Nanobody mutations against a Holdemanella RelE/ParE family toxin

The starting design was a nanobody (VHH) modelled against a type II toxin-antitoxin system RelE/ParE family toxin from Holdemanella, with all three CDR loops gathered around the target's N-terminal strand. Every structure and effect described here came from computational prediction, not measurement.

Target sequence, possibly one domain of the protein: MAYKYLFTDKAQKDLDNILDYLTNHIRNVYAAKSFYVLLNERLALVCDFPESNPIIENRFLGFHEVRKMLIKNYLLYYYVDTDKKTINVLSIRHSLENQEKII

Starting nanobody: QVKLEESGGGLVQAGGSLRLSCAASGSSIIFNIMGWFRQAPGKEREFVADIERIFDATYYADSVKGRFTIYRDNYKNTVYLQMNSLKPEDTAVYYCNAIRDPFSPDYWGQGTQVTVSS

Residues are numbered sequentially along each chain, not by an antibody scheme. In CDR1, Asn32 and Ile33 rested on the target's Leu6, with Asn32 also hydrogen bonding to the backbone of target Phe7 and Ile33 touching target Lys4. In CDR2, Asp50 formed a salt bridge with that lysine, Glu52 hydrogen bonded to target Tyr5, Ile54 met target Phe7 and Tyr36, and Phe55 lay between the strand and a helix. In CDR3, Ile99, Pro102 and Phe103 covered the area around target Leu6 and Thr8, while Arg100 and Asp101 both sat near target Asp9. Each round was compared with the baseline, the best design up to that point.

Round 1. P102K was predicted to bind worse than the starting design. The CDR3 proline had packed against the target's Leu6, Thr8 and Asn88, and the lysine variant could not be placed with confidence. Exchanging a compact ring for a long, charged chain may have altered the loop's shape or crowded this patch.

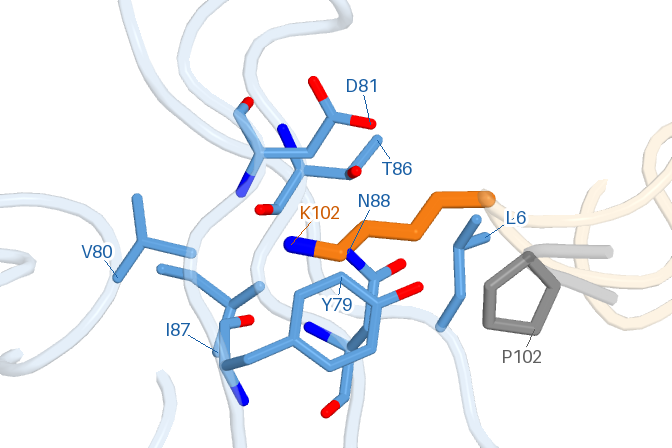
P102K laid onto the earlier pose near target Leu6, Tyr79 and Asn88, with the old side chain in gray, the new one in orange and target residues in blue. Here and below, any dashes link polar atoms that lie close in one sampled model; the text counts only contacts that most of the models share.

Round 2. R100L was predicted to be damaging. In CDR3, Arg100 had formed a salt bridge with the target's Asp9, which leucine has no charge to replace. No reliable pose emerged, but losing that pairing was a likely cause, especially with the binder's own Asp101 close to the same acid.

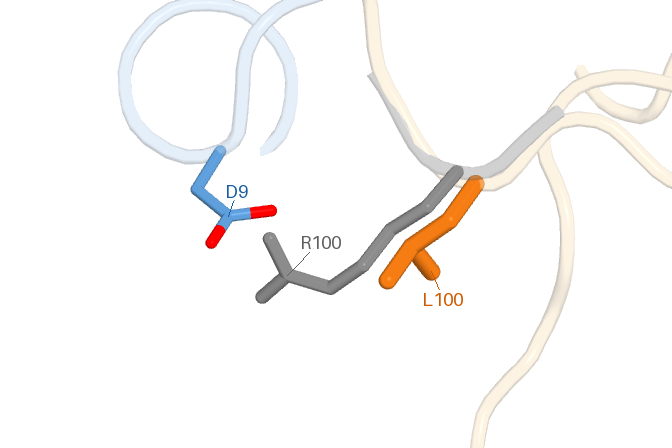
R100L beside target Asp9.

Round 3. With F55M, predicted binding was worse. The CDR2 phenylalanine had touched the target's Tyr5 on the strand and Tyr36, Leu39, Asn40 and Leu43 on the helix. The variant's position was uncertain. Methionine is also hydrophobic, but a flexible chain probably filled this space less well than a flat ring.

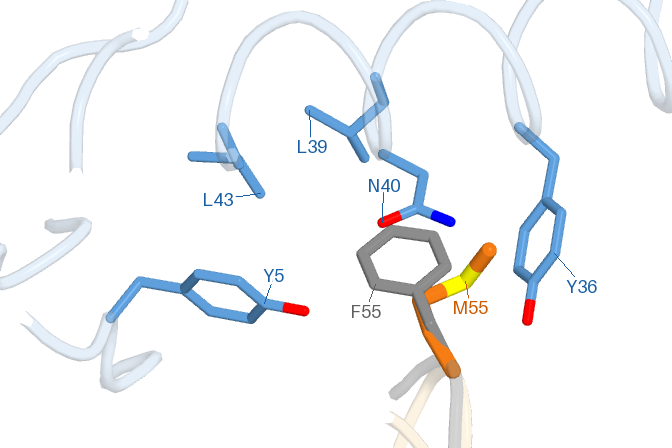
F55M laid onto the earlier pose among target Tyr5, Tyr36, Leu39, Asn40 and Leu43.

Round 4. R100M was predicted to bind worse, and gave no dependable model of the complex. Methionine retains much of arginine's reach but cannot form its salt bridge with target Asp9. Together with the leucine result, this suggested that the charged tip mattered more than the aliphatic stem.

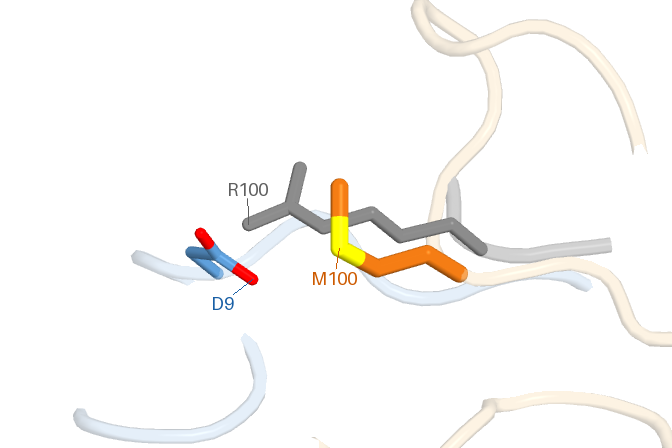
R100M next to target Asp9.

Round 5. The prediction for F55A was that it would be damaging. Alanine left only a methyl group where the ring had spanned target Tyr5 and the helix from Tyr36 to Leu43. The pose was unresolved, though an unfilled hydrophobic space would be a reasonable explanation.

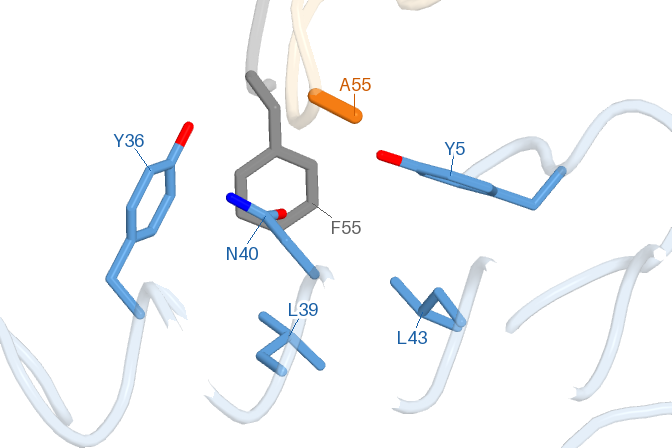
F55A with target Tyr5, Tyr36, Leu39, Asn40 and Leu43.

Round 6. P102A was predicted to bind worse. No trustworthy pose showed what became of proline's contacts with target Leu6, Thr8 and Asn88. Since small, neutral alanine was disfavored along with lysine, bulk and charge could not be the whole explanation, and the backbone geometry of CDR3 may have been involved.

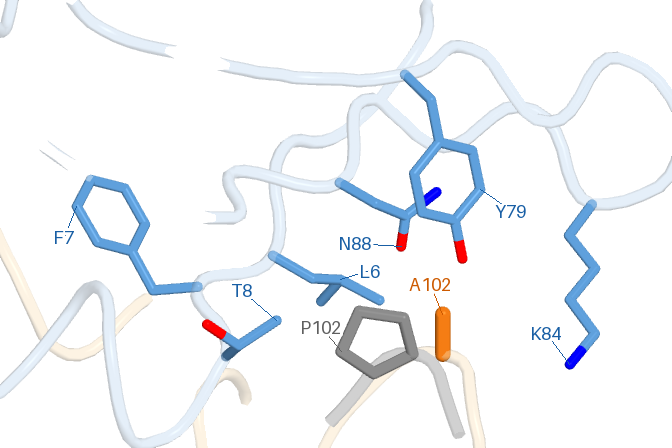
P102A near target Leu6, Thr8, Tyr79 and Asn88.

Round 7. P102G was predicted to be advantageous and became the baseline. Proline's packing on target Leu6, Thr8 and Asn88 gave way to a hydrogen bond from the glycine backbone to target Lys84. The binder's Phe103 gained contact with target Tyr79, and its Asp101 no longer sat close to the like charge of target Asp9. Glycine can adopt backbone angles that are unfavorable for alanine and lysine, which may have let the loop resettle.

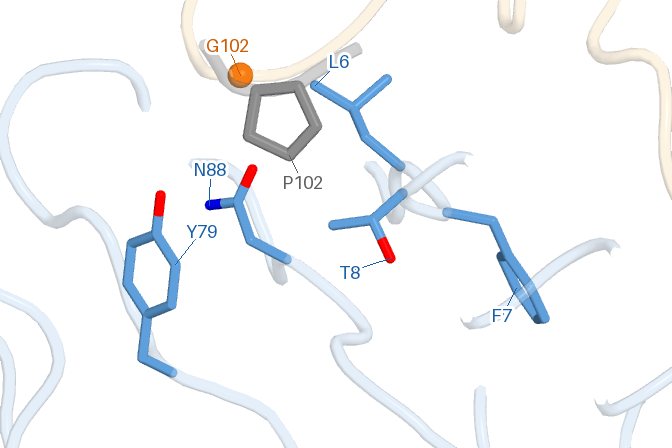
P102G near target Leu6, Phe7, Thr8, Tyr79 and Asn88.

Round 8. F55M, now on the Gly102 baseline, was predicted to bind far worse. Phe55 had kept its contacts with target Tyr5 and the helix, and once more the methionine variant had no convincing placement. The change in CDR3 had apparently not reduced the design's reliance on this ring.

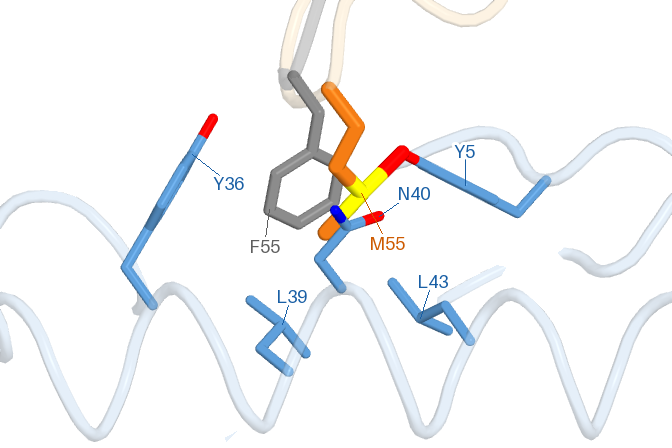
F55M among target Tyr5, Tyr36, Leu39, Asn40 and Leu43.

Round 9. D50G was predicted to be severely damaging. It removed the CDR2 carboxylate that had paired with target Lys4, and the complex could not be modelled with confidence. The missing salt bridge was the simplest explanation, although glycine may also have loosened the binder's own structure.

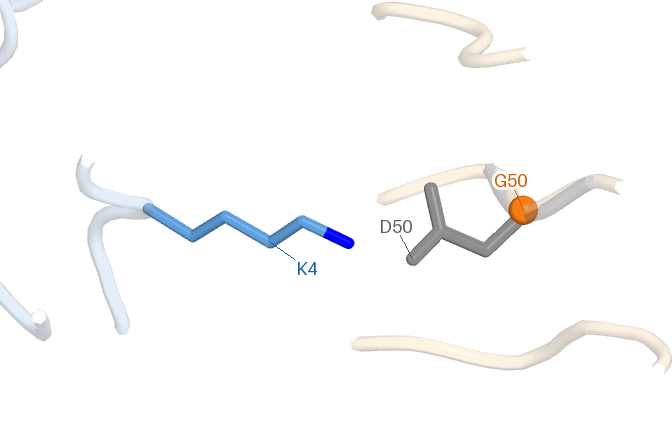
D50G laid onto the earlier pose beside target Lys4.

Round 10. With N32Q, the design was predicted to bind better, and the mutation joined Gly102 in the baseline. Like asparagine, the CDR1 glutamine packed against target Leu6 and hydrogen bonded to the backbone of target Phe7, but it also packed against Phe7. One extra methylene seemed to add contact while preserving the amide's bond. The gain came even though the binder's Arg53 lost its packing on target Gln12, and its Phe103 left target Tyr79.

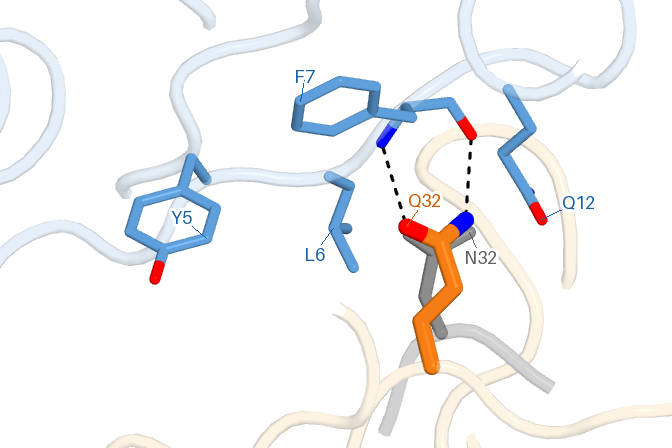
N32Q with target Tyr5, Leu6, Phe7 and Gln12.

Round 11. I33A+I54V was predicted to bind much worse. Ile33 in CDR1 had covered target Lys4 and Leu6, while Ile54 in CDR2 had packed against target Phe7 and hydrogen bonded through its backbone to target Tyr36. Both mutations trimmed hydrophobic side chains along the strand, plausibly loosening the fit. The pose was uncertain, and neither was tested alone, so the loss could not be assigned to one.

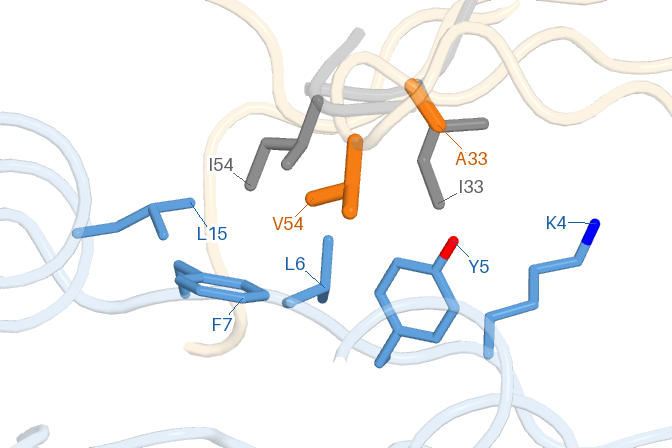
I33A+I54V laid onto the earlier pose near target Lys4, Tyr5, Leu6, Phe7 and Leu15.

Round 12. Q32L+F55D was predicted to be highly damaging, and no reliable pose was found. Leucine lacked the amide with which Gln32 had bonded to the backbone of target Phe7. Aspartate put a charge where Phe55 had packed against target Tyr5, Tyr36 and Leu39. Earlier results at position 55 made the aspartate a suspect, but the pair did not separate the two effects.

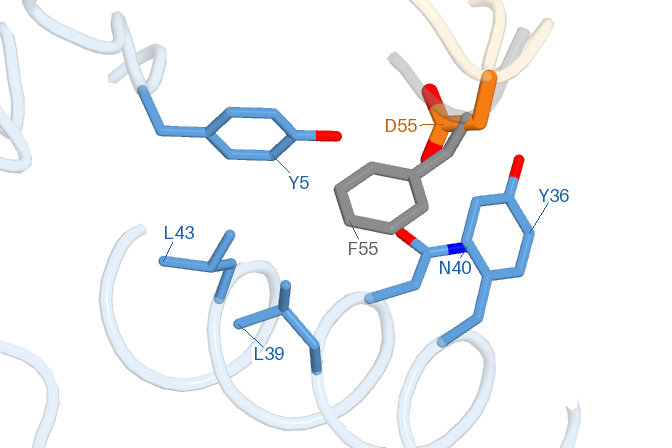
The F55D mutation of this pair, laid onto the earlier pose among target Tyr5, Tyr36, Leu39, Asn40 and Leu43.

Round 13. For I99V, predicted binding was worse. The CDR3 valine still packed against target Leu6, as isoleucine had, so the contacts did not explain the result. With one carbon fewer, it may simply have fitted less snugly.

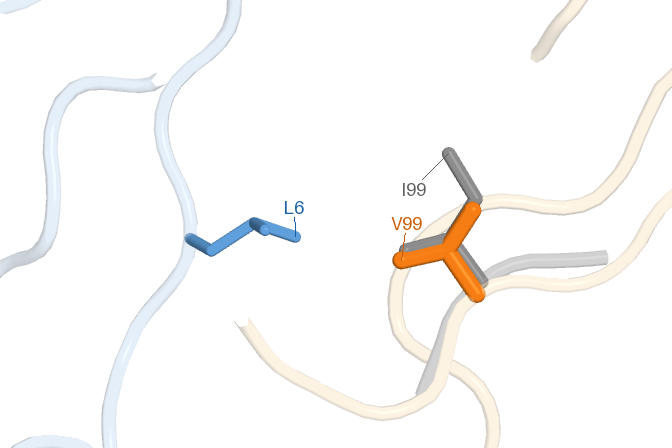
I99V against target Leu6.

Round 14. E52N+G102P was predicted to bind better, and both mutations were carried forward. In CDR2, Glu52 by then only packed against target Tyr5, whereas Asn52 also hydrogen bonded to its backbone. The restored Pro102 exchanged glycine's bond to target Lys84 for packing on target Leu6, Phe7, Thr8 and Asn88. The binder's Ile54 switched its backbone hydrogen bond from target Tyr36 to Tyr5 and gained packing on target Tyr5 and Gln12, while its Phe55 lost target Leu43. A closer fit along the strand may have been responsible, but neither mutation could be credited alone.

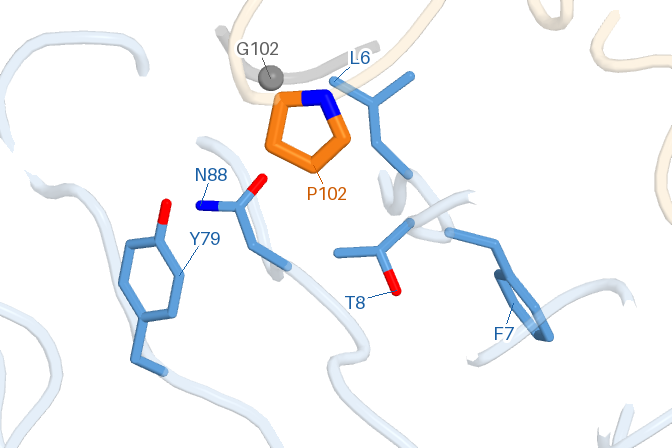
The G102P mutation of this pair, near target Leu6, Phe7, Thr8, Tyr79 and Asn88.

Round 15. R53N was predicted to be very damaging. The CDR2 arginine had only grazed target Gln12, and the asparagine variant gave no dependable pose, so direct contacts did not account for so large a loss. An effect on loop shape or overall charge was possible.

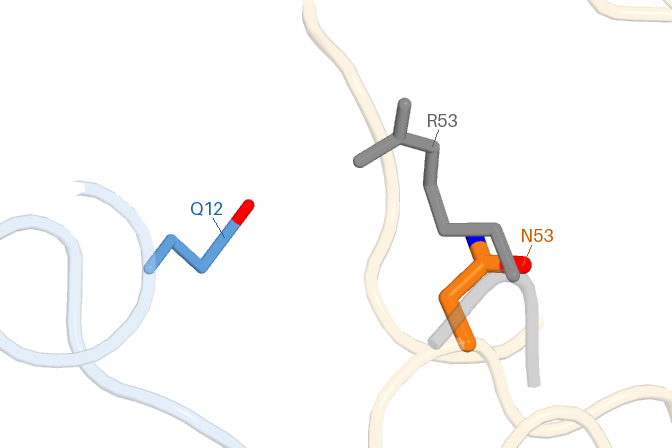
R53N laid onto the earlier pose beside target Gln12.

Round 16. Q32Y was predicted to bind far worse. Glutamine had fitted against target Leu6 and Phe7 while bonding to the Phe7 backbone, and the tyrosine variant could not be confidently positioned. A bulky, rigid ring was probably unable to reproduce that bond in a space that had accommodated both slender amides.

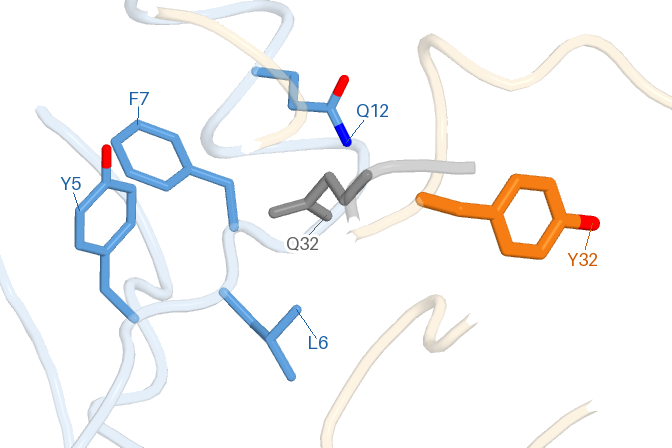
Q32Y laid onto the earlier pose near target Tyr5, Leu6, Phe7 and Gln12.

Round 17. N52D was predicted to be tolerated, with essentially no change, and the baseline kept Asn52. Aspartate still packed against target Tyr5 and hydrogen bonded to it, although asparagine's bond to the backbone was gone. The binder's Ile54 gave up its bond and packing with target Tyr5 and bonded to target Tyr36 again, and its Phe55 regained target Leu43. The two arrangements appeared roughly equivalent, suggesting that a negative charge at position 52 was not in itself a liability.

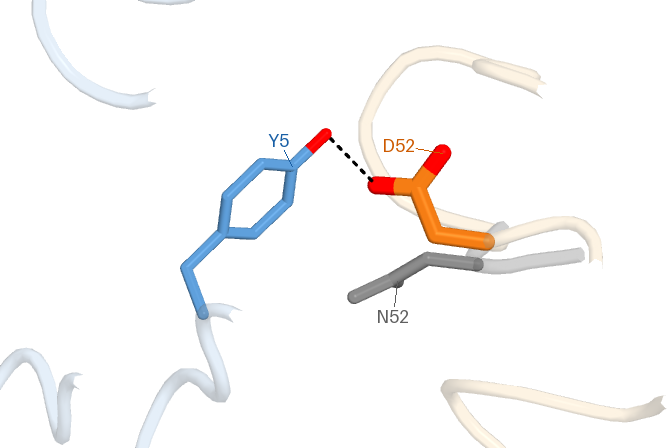
N52D beside target Tyr5.

Round 18. F55Y was predicted to bind worse. Tyrosine kept the packing on target Tyr36, Leu39 and Asn40 and added hydrogen bonds to the backbone of Tyr36 and Asn40. However, it no longer packed against target Tyr5, and neither did the binder's Asn52. Accommodating the hydroxyl may have shifted CDR2 away from the strand, at a cost the new bonds did not repay.

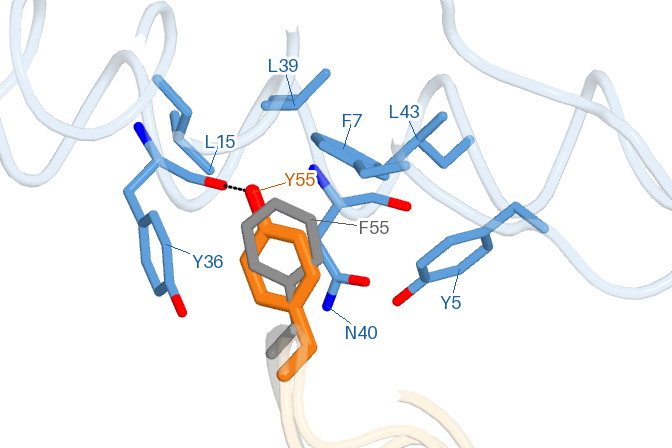
F55Y among target Tyr5, Phe7, Tyr36, Leu39 and Asn40.

The best design overall was the baseline from round 14. It differed from the start by N32Q+E52N, since position 102 had returned to proline. It was predicted to bind far better than the starting design, although confidence in its modelled interface was only moderate.

Final nanobody: QVKLEESGGGLVQAGGSLRLSCAASGSSIIFQIMGWFRQAPGKEREFVADINRIFDATYYADSVKGRFTIYRDNYKNTVYLQMNSLKPEDTAVYYCNAIRDPFSPDYWGQGTQVTVSS

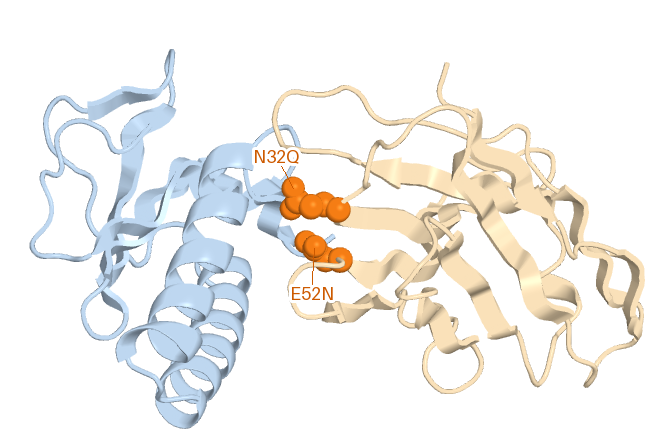
The final complex, with the target in pale blue, the binder in pale orange and the side chains that differ from the start as orange spheres.

The predictions favored a binder that followed the target's strand from Lys4 to Phe7, combining close hydrophobic packing with hydrogen bonds to its backbone. Glutamine was preferred at binder position 32, where it reached target Phe7, and a short polar residue, asparagine or aspartate, suited position 52 beside target Tyr5. Isoleucine was favored over valine at 99, and the isoleucines at 33 and 54 were worth keeping, though they were only tested together. Between the strand and the helix, phenylalanine at 55 outperformed every replacement tried.

The predictions also favored opposite charges at the two ends of this stretch, with binder Asp50 facing target Lys4 and binder Arg100 facing target Asp9. Arg53 was preferred over asparagine despite its slight contact. Position 102 worked with proline or glycine, perhaps depending on the surrounding sequence, but fared worse with alanine or lysine. The changes to avoid were removing either salt bridge, shortening the hydrophobic side chains along the strand, placing a bulky ring at 32, and making the side chain at 55 smaller, more flexible or more polar.